Mutating a nanobody against an ArsR family transcriptional regulator

The target, an ArsR family transcriptional regulator: MVRHFKAELFRVLSHATRIRILDALREGPLTVRDLQQRLSVEQSSVSQHLAALRTKDLVEARREGTSVWYAVTDPATWQLLDIAREIYERQLTSNRAMLEALR

The starting nanobody, numbered sequentially along the chain like the target: QVQLVESGGGLVQAGGSLRLSCAASGFTSSIRYVYWYRQAPGKEREWVAAIYIPTGTARYADSVKGRFTISRDNAKNTVYLQMNSLKPEDTAVYYCNVWVRDGGLDDGLYWGQGTQVTVSA

Folding the sequences together gives this model.
């Protein structure tokens, strides 16, 4: 059960645009138009990615007047992304150290 | 009859402190997030801080980390922004924004009217 949940979660997260959407939402709720403008992607593409994120409860939507706003459901999602960044940064540091040793 | 009442703004010298409050009443659903934003004249609104009410997890914009602290008093349904070591560039109207739990009678997202903070050199 938990292994299946983890697999489905990482499958949803395995798209660069979805990661960019989640990172943009760190600054608070945004509309589809806000996300389209910030990410420079088509509105239909943003809507499809939000739908995918919403099926795994990674984002929530709320209506205010004629606008629909999105936010990340649980901030632990950003901790996941931060850990991935830390892994990448450690690899860059190790690669730089290896290259310096070869000079 | 949902109400958000912001207070605590004012004029302060650089290096000083202010404490903003965002008091919420009339909500039938539990509050999920409270955000603080600010907008200086001629500038776009920018996010300052957020608190996730269920866990108390706080996040801050880089420009205010170490100087500002967001906190909650769940009994009073109030969120505070403690602003220390204030700088002239912190001058703005500060807004709170409340995000409530999905499925409530109140549909989701509310803004306060704003409170002016002015930091003199």
């Amino acid at each position: 059960m938990v292994r299946h949940f983890k697999a489905e979660l990482f499958r949803v997260l395995s798209h660069a645009t979805r990661i960019r959407i989640l990172d943009a939402l760190r600054e608070g709720p945004l509309t589809v138009r806000d996300l389209q403008q910030r990410l420079s992607v088509e509105q239909s593409s943003v809507s499809q990615h939000l739908a995918a994120l919403r099926t795994k409860d990674l984002v929530e939507a709320r209506r205010e007047g004629t606008s629909v706003w999105y936010a990340v459901t649980d901030p632990a999602t950003w901790q996941l992304l931060d850990i991935a960044r830390e892994i990448y940064e450690r690899q860059l540091t190790s690669n730089r150290a290896m290259l310096e040793a070869l000079r | 009859q949902v109400q958000l009442v912001e207070s605590g703004g004012g004029l302060v010298q650089a290096g000083g402190s202010l404490r903003l409050s965002c008091a919420a009443s009339g909500f039938t659903s539990s509050i999920r997030y409270v955000y603080w934003y600010r907008q200086a004249p001629g500038k776009e609104r920018e996010w300052v801080a957020a608190i996730y009410i269920p866990t108390g997890t706080a996040r801050y914009a880089d420009s205010v980390k170490g100087r500002f602290t967001i906190s909650r008093d769940n009994a009073k349904n109030t969120v505070y922004l403690q602003m220390n070591s204030l700088k002239p560039e912190d001058t703005a109207v500060y807004y709170c924004n409340v995000w409530v739990r999905d499925g409530g009678l109140d549909d989701g997202l509310y803004w306060g009217q704003g409170t002016q903070v002015t930091v003199s050199a």

All structures and outcomes here are model predictions, and none was measured in an experiment.

Step 1. Versus the starting nanobody, Tyr52 to His in CDR2 was predicted to bind about equally well. Tyr52 had rested against the target's Pro75. The smaller histidine ring kept that contact and added a hydrogen bond to the backbone of target Thr73, with no evident net benefit. The starting design remained the parent sequence.

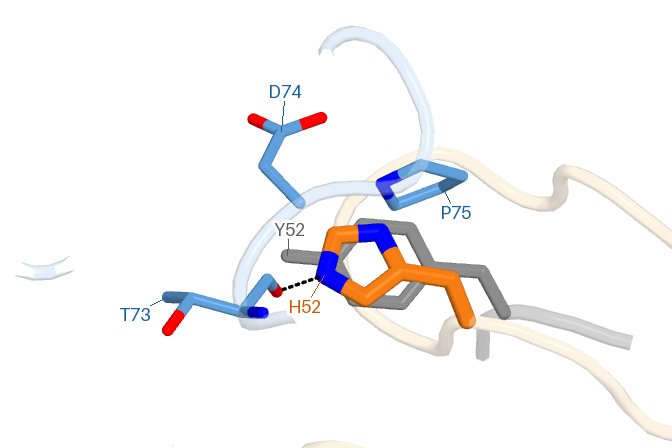
Tyr52 to His beside target Thr73, Asp74 and Pro75, with the old side chain gray, the new one orange and target residues blue. Each close-up shows one of several predicted models, with close polar atoms joined by dashes; the text follows the consensus of the predictions, so the two can differ.

Step 2. The Tyr35 to Leu variant in CDR1 came out as no gain, no loss in predicted binding, and was not kept. Tyrosine had covered the target's loop residues Gly28 and Pro29, whereas leucine reached only Pro29. New contacts elsewhere, including salt bridges from binder Arg45 and Asp106 to target Glu64 and Arg63, may have compensated.

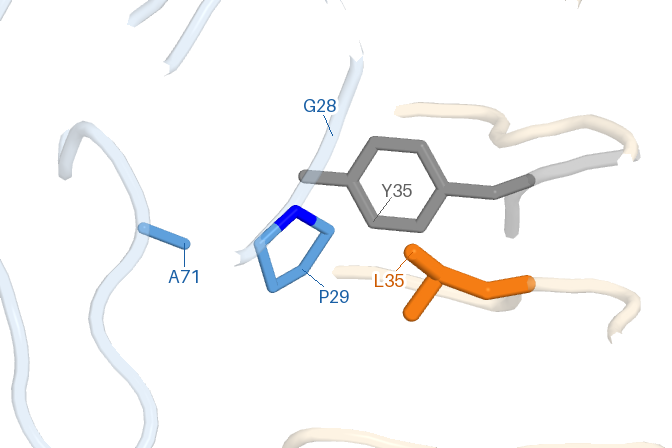
Tyr35 to Leu with target Gly28, Pro29 and Ala71.

Step 3. The model estimated that Arg59 to Lys in CDR2, together with Asp107 to Ser in CDR3, diminished binding. Arg59 had hydrogen-bonded to the backbone of target Arg26 and lain against Trp78, while Asp107 had no consistent partner. The variant could not be placed reliably and was dropped. Lysine lacks arginine's flat guanidinium group, which may have mattered, but the mutations were not separated.

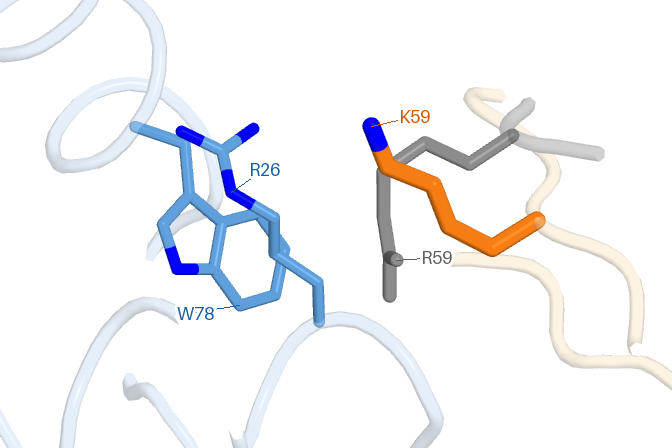
Arg59 to Lys with target Arg26 and Trp78.

Step 4. Built from the parent sequence, the Tyr33 to Trp variant in CDR1 was the stronger predicted binder. Tryptophan preserved tyrosine's hydrogen bond to the backbone of target Val72 and also reached Pro75 and Trp78 on the neighboring helix. Its larger ring probably buried more nonpolar surface while still supplying a donor. Although binder Tyr35 lost touch with Gly28, this became the parent sequence.

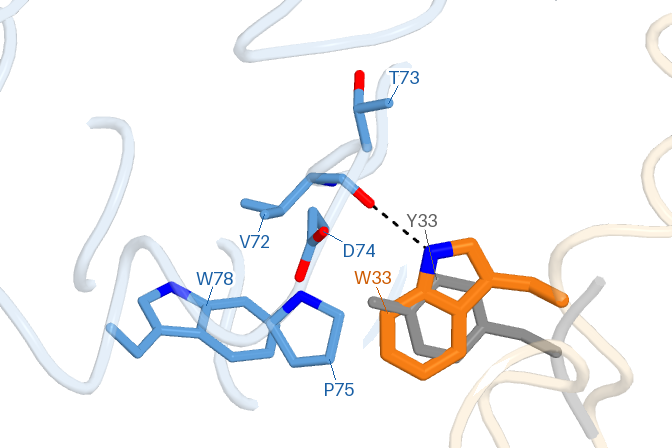
Tyr33 to Trp with target Val72, Thr73, Asp74, Pro75 and Trp78.

Step 5. Incorporating Trp33 to Leu and Arg59 to Met was expected to reduce affinity sharply. The original side chains had both touched target Trp78 and had hydrogen-bonded to the backbone at Val72 and Arg26, respectively. Neither replacement has a side-chain donor, a plausible cause, though the model found no dependable binding mode to confirm it. The pair was discarded.

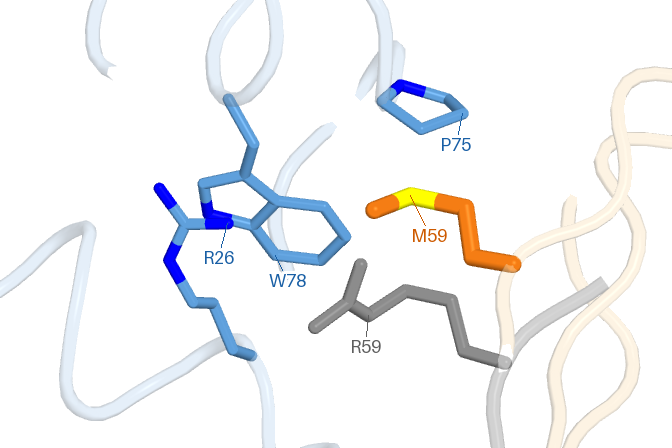
Arg59 to Met with target Arg26, Pro75 and Trp78.

Step 6. With Trp99 to Tyr in CDR3, binding was expected to decrease relative to the parent sequence. Trp99 had spread across target Pro29 and the strand residues Glu60, Ala61, Arg62, Trp69, Tyr70 and Ala71. A single ring presumably covered too little of that patch, but the variant's placement was uncertain. Tryptophan stayed.

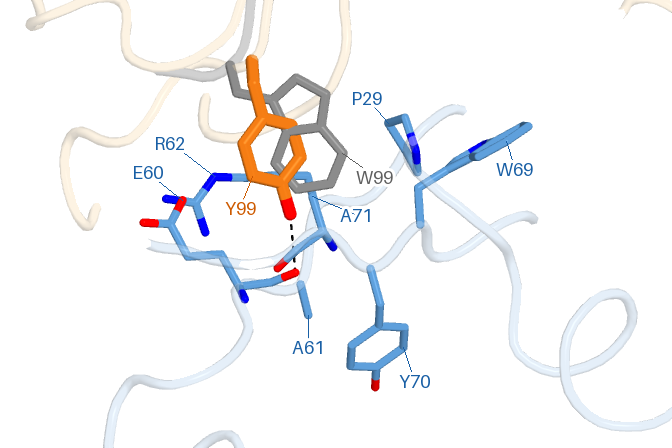
Trp99 to Tyr with target Pro29, Glu60 to Arg62 and Trp69 to Ala71.

Step 7. Compared with the parent sequence, Trp99 to Leu was predicted to bind far worse, and was rejected. No trustworthy complex emerged. Leucine is hydrophobic but small and branched, so it was probably a poor substitute for a broad, flat indole lying across the target's strands.

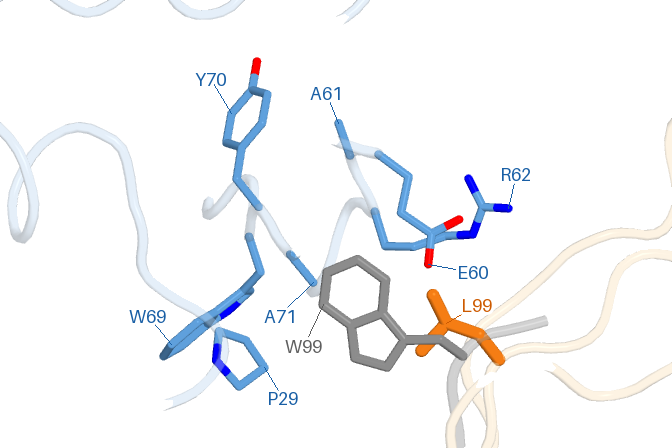
Trp99 to Leu with target Pro29, Glu60 to Arg62 and Trp69 to Ala71.

Step 8. The Tyr52 to Asn variant was one to drop, with much weaker predicted binding. In this parent sequence, Tyr52 sat against target Asp74 and Pro75, and the asparagine variant's contacts could not be established. Since histidine had been tolerated, the position seemed to need a ring against the proline.

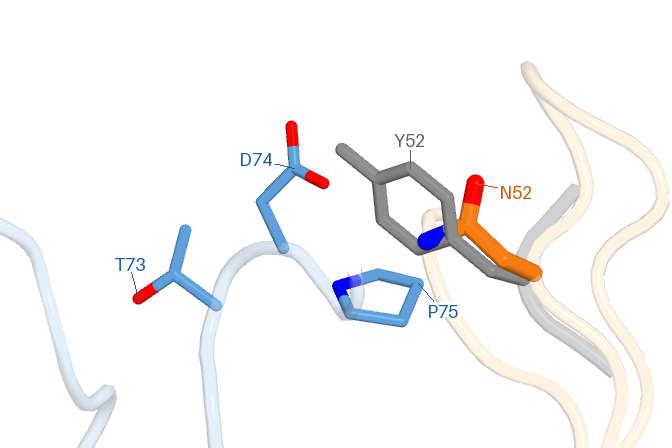
Tyr52 to Asn, laid onto the earlier design's pose, with target Thr73, Asp74 and Pro75.

Step 9. By the model's estimate, Leu109 to Lys in CDR3 weakened binding, so leucine was retained. It had nestled against target Arg62, Glu64 and Trp69. Lysine might have paired with Glu64, but it would also have brought positive charge near Arg62 and lost leucine's compact nonpolar shape. Without a reliable structure, that explanation remained tentative.

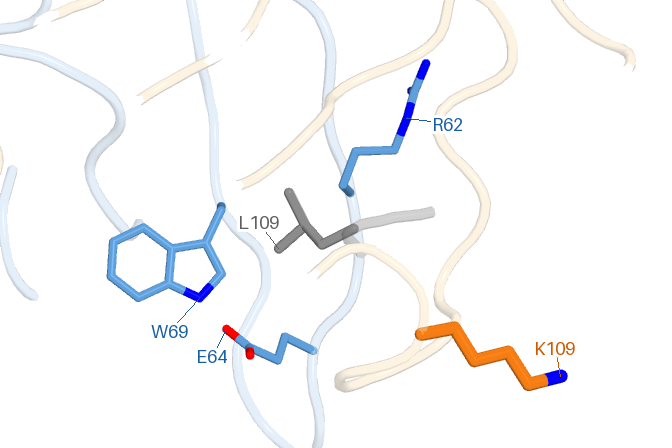
Leu109 to Lys, laid onto the earlier design's pose, with target Arg62, Glu64 and Trp69.

Step 10. The variant combining Tyr52 to His with Leu105 to Asn in CDR3 was predicted to be much the stronger binder, and became the parent sequence. His52 again touched target Pro75 and hydrogen-bonded to the Thr73 backbone. Position 105 had no steady contact with either side chain. Elsewhere, binder Arg32 and Asp107 gained salt bridges to target Glu60 and Arg62, while Leu109 lost contact with Glu64. Histidine had been neutral in step 1, before Trp33 arrived, and Asn105 was never tried alone, so neither mutation could take the credit.

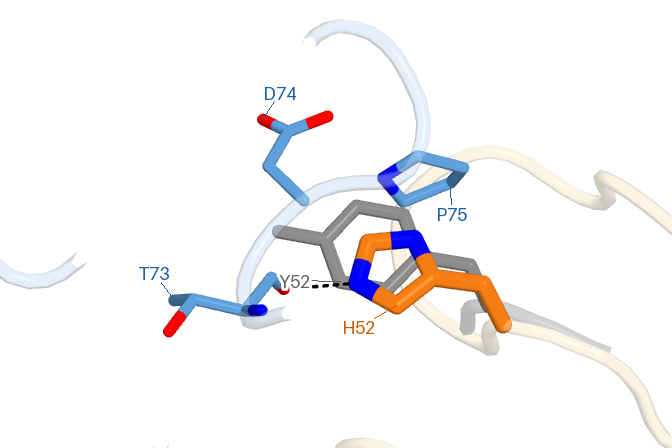
Tyr52 to His with target Thr73, Asp74 and Pro75.

Step 11. Introducing Thr57 to Ser in CDR2 and Val100 to Ile in CDR3 lowered predicted affinity, and neither was kept. Serine still touched target Pro75, as threonine had. Val100 had made a hydrogen bond through its backbone to target Arg62, but isoleucine only grazed that residue. The extra bulk may have shifted the loop, though losing threonine's methyl could also have contributed.

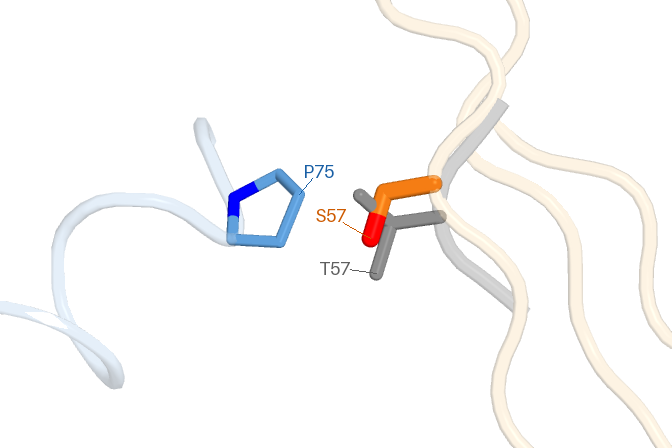
Thr57 to Ser with target Pro75.

Step 12. With Trp33 to Tyr and Leu109 to Ile, binding was expected to fall below that of the parent sequence, which stayed in place. Tyrosine held the hydrogen bond to target Val72 but gave up Pro75 and Trp78, mirroring step 4. Isoleucine touched target Arg62 as leucine had, yet neighboring Gly108 lost its backbone hydrogen bond to that arginine. Either change could have cost something.

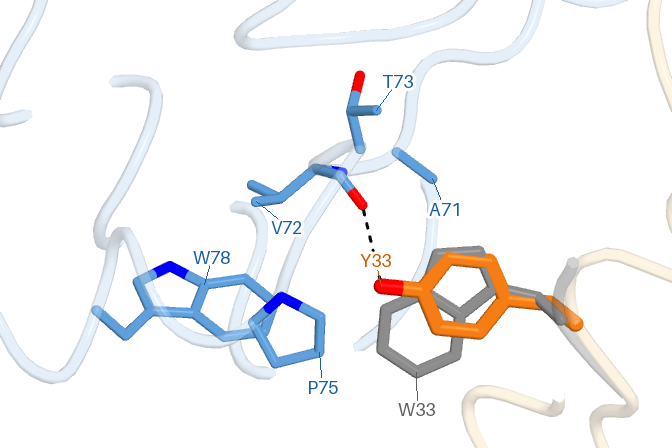
Trp33 to Tyr with target Ala71, Val72, Thr73, Pro75 and Trp78.

Step 13. Against the parent sequence, Arg59 to Tyr plus Val100 to Ile was predicted to bind far worse, and was set aside. Tyrosine lay against target Pro75 and Trp78 and removed a like-charge pairing with Arg26, but forfeited the hydrogen bond to Arg26's backbone. Ile100 kept its backbone bond to target Arg62 this time, while binder Gly108 lost its own and Thr57 slipped off Pro75. Arginine's hydrogen bond may have been worth the repulsion, although the second mutation clouded that reading.

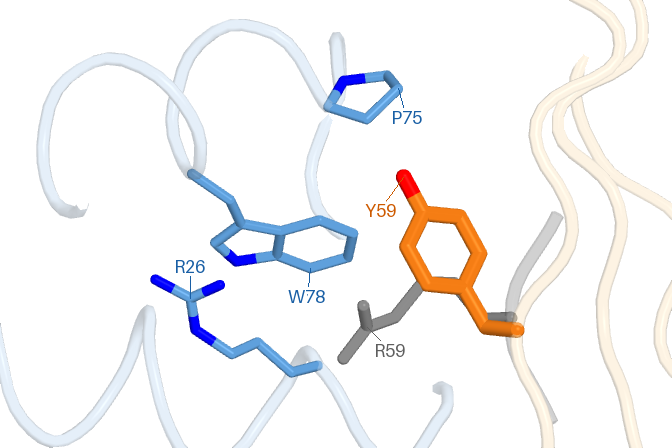
Arg59 to Tyr with target Arg26, Pro75 and Trp78.

Step 14. The variant with Thr57 to Val and Arg101 to Trp in CDR3 was dropped for a large loss in predicted binding. Valine maintained the contact with target Pro75. Arg101 had formed salt bridges with target Asp57 and Glu60, whereas tryptophan merely leaned on Arg62. Binder Asp107 and Gly108 also lost their hold on Arg62, and new contacts from Tyr35 and Trp99 apparently did not make up for it.

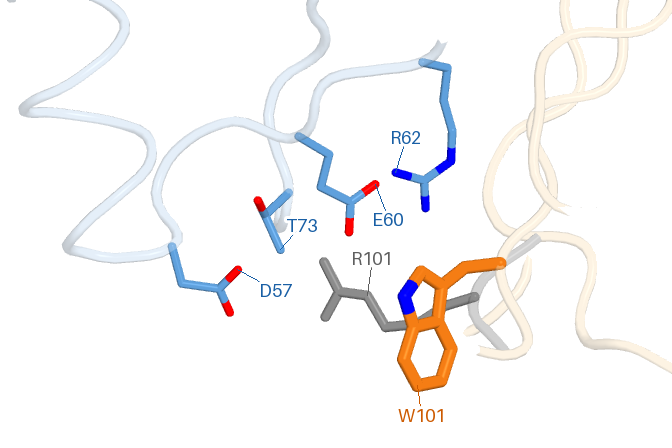
Arg101 to Trp with target Asp57, Glu60, Arg62 and Thr73.

Step 15. The model estimated that Trp99 to Phe greatly diminished binding, and it could not settle on an arrangement for the complex. With tyrosine and leucine also faring badly, neither an aromatic ring nor hydrophobicity alone looked sufficient. The patch around target Pro29 and Trp69 seemed to need the full indole, which stayed.

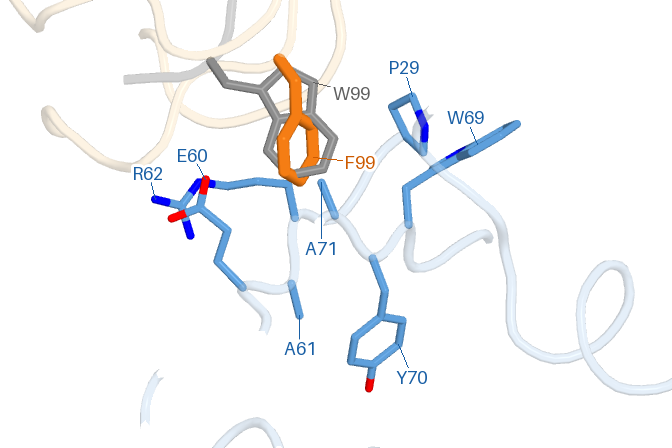
Trp99 to Phe with target Pro29, Glu60 to Arg62 and Trp69 to Ala71.

Step 16. Made from the parent sequence, the Arg101 to Val variant was by far the weaker predicted binder and was not adopted. Valine touched target Arg62 but could not replace the salt bridges to Asp57 and Glu60. As in step 14, binder Asp107 and Gly108 let go of Arg62. With no second mutation involved, this suggested that Arg101 both matched the acidic pair and helped position CDR3.

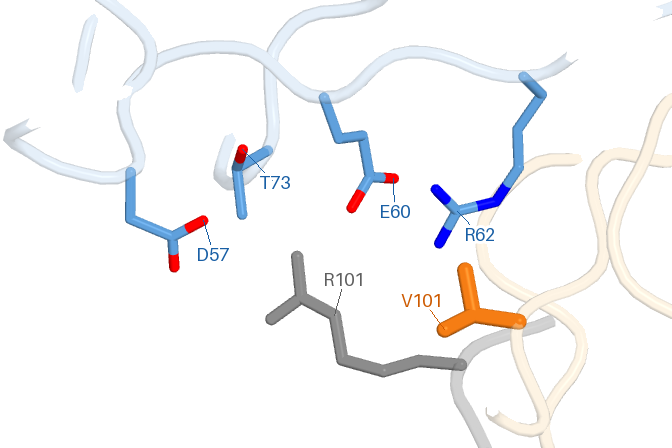
Arg101 to Val with target Asp57, Glu60, Arg62 and Thr73.

Step 17. Incorporating Asp107 to Phe was expected to cut affinity heavily, so aspartate stayed. Phenylalanine still lay against target Arg62 but could not form the salt bridge. Binder Arg101 also lost its bridges to target Asp57 and Glu60. The two charged CDR3 residues thus appeared to support each other, since replacing either undid the other's pairing.

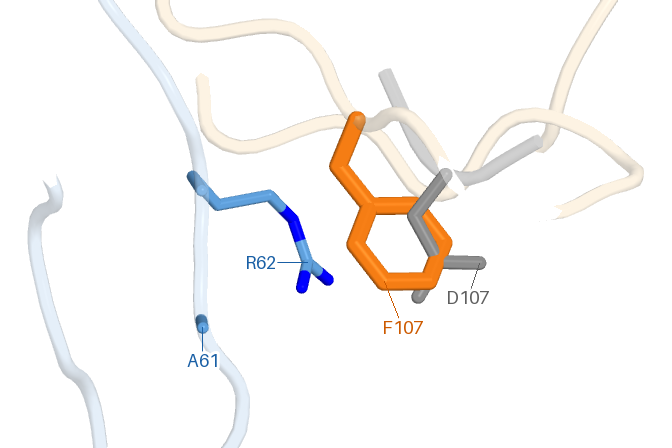
Asp107 to Phe with target Ala61 and Arg62.

Step 18. With Tyr35 to Asn, binding was expected to increase, and the variant became the parent sequence. Both side chains touched only target Pro29, so the contacts did not explain the gain. Together with the neutral leucine in step 2, it suggested that no aromatic ring was needed here.

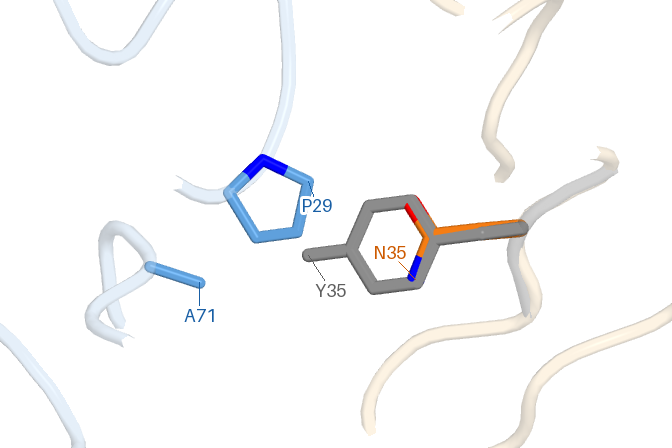
Tyr35 to Asn with target Pro29 and Ala71.

Step 19. Versus the parent sequence, Arg32 to Ile in CDR1 with Arg59 to Lys was predicted to bind worse, and was not carried forward. Arg32 had made a salt bridge to target Glu60 and a hydrogen bond to the Thr73 backbone, while isoleucine only brushed Glu60. Lysine stayed against target Trp78 and near Arg26's positive charge, but without the backbone hydrogen bond. Binder Arg101 also lost its bridge to target Asp57. Polar contacts disappeared at both sites, so the blame could not be assigned.

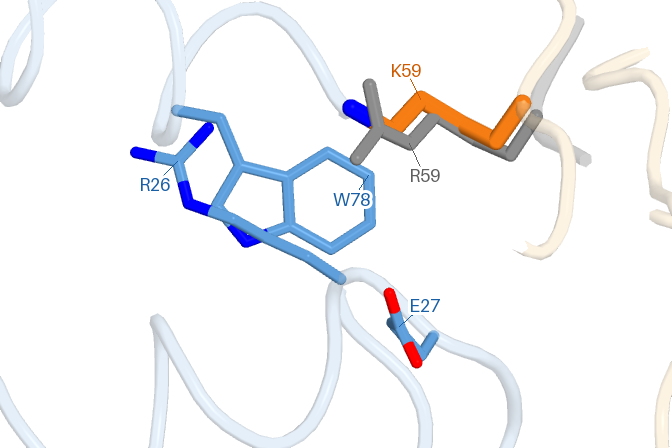
Arg59 to Lys with target Arg26, Glu27 and Trp78.

The best design overall came from step 18 and carried Tyr33 to Trp, Tyr35 to Asn, Tyr52 to His and Leu105 to Asn. It was predicted to bind far better than the start, with a confidently modelled interface.

Its sequence: QVQLVESGGGLVQAGGSLRLSCAASGFTSSIRWVNWYRQAPGKEREWVAAIHIPTGTARYADSVKGRFTISRDNAKNTVYLQMNSLKPEDTAVYYCNVWVRDGGNDDGLYWGQGTQVTVSA

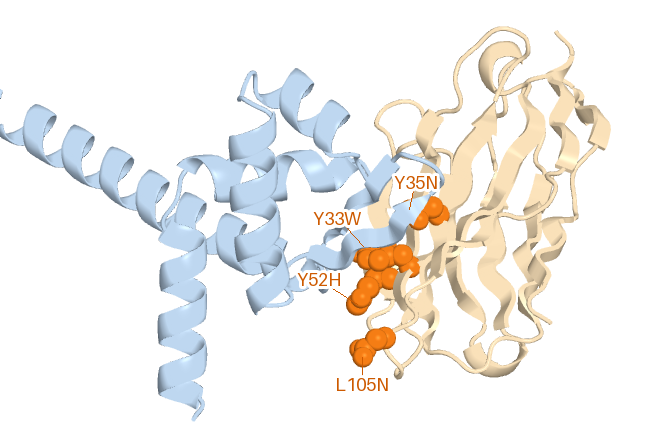
The final complex, with the target pale blue, the binder pale orange and side chains that differ from the start as orange spheres.

For this target, the predictions favored two tryptophans on the binder: Trp99 across the strands and Pro29, and Trp33 bonding to the Val72 backbone while covering Pro75 and Trp78. They also favored matched charges in CDR3, with Arg101 facing target Asp57 and Glu60, and Asp107 facing target Arg62. Binder position 52 suited a ring against Pro75, 109 suited leucine, and 35 did best with the small, polar asparagine. Arg32, Thr57, Arg59 and Val100 looked worth keeping, though they were only ever changed alongside other mutations. The things to avoid, by these predictions, were shrinking either tryptophan, removing the ring at 52, putting lysine at 109, and trading the CDR3 salt bridges for hydrophobic contact.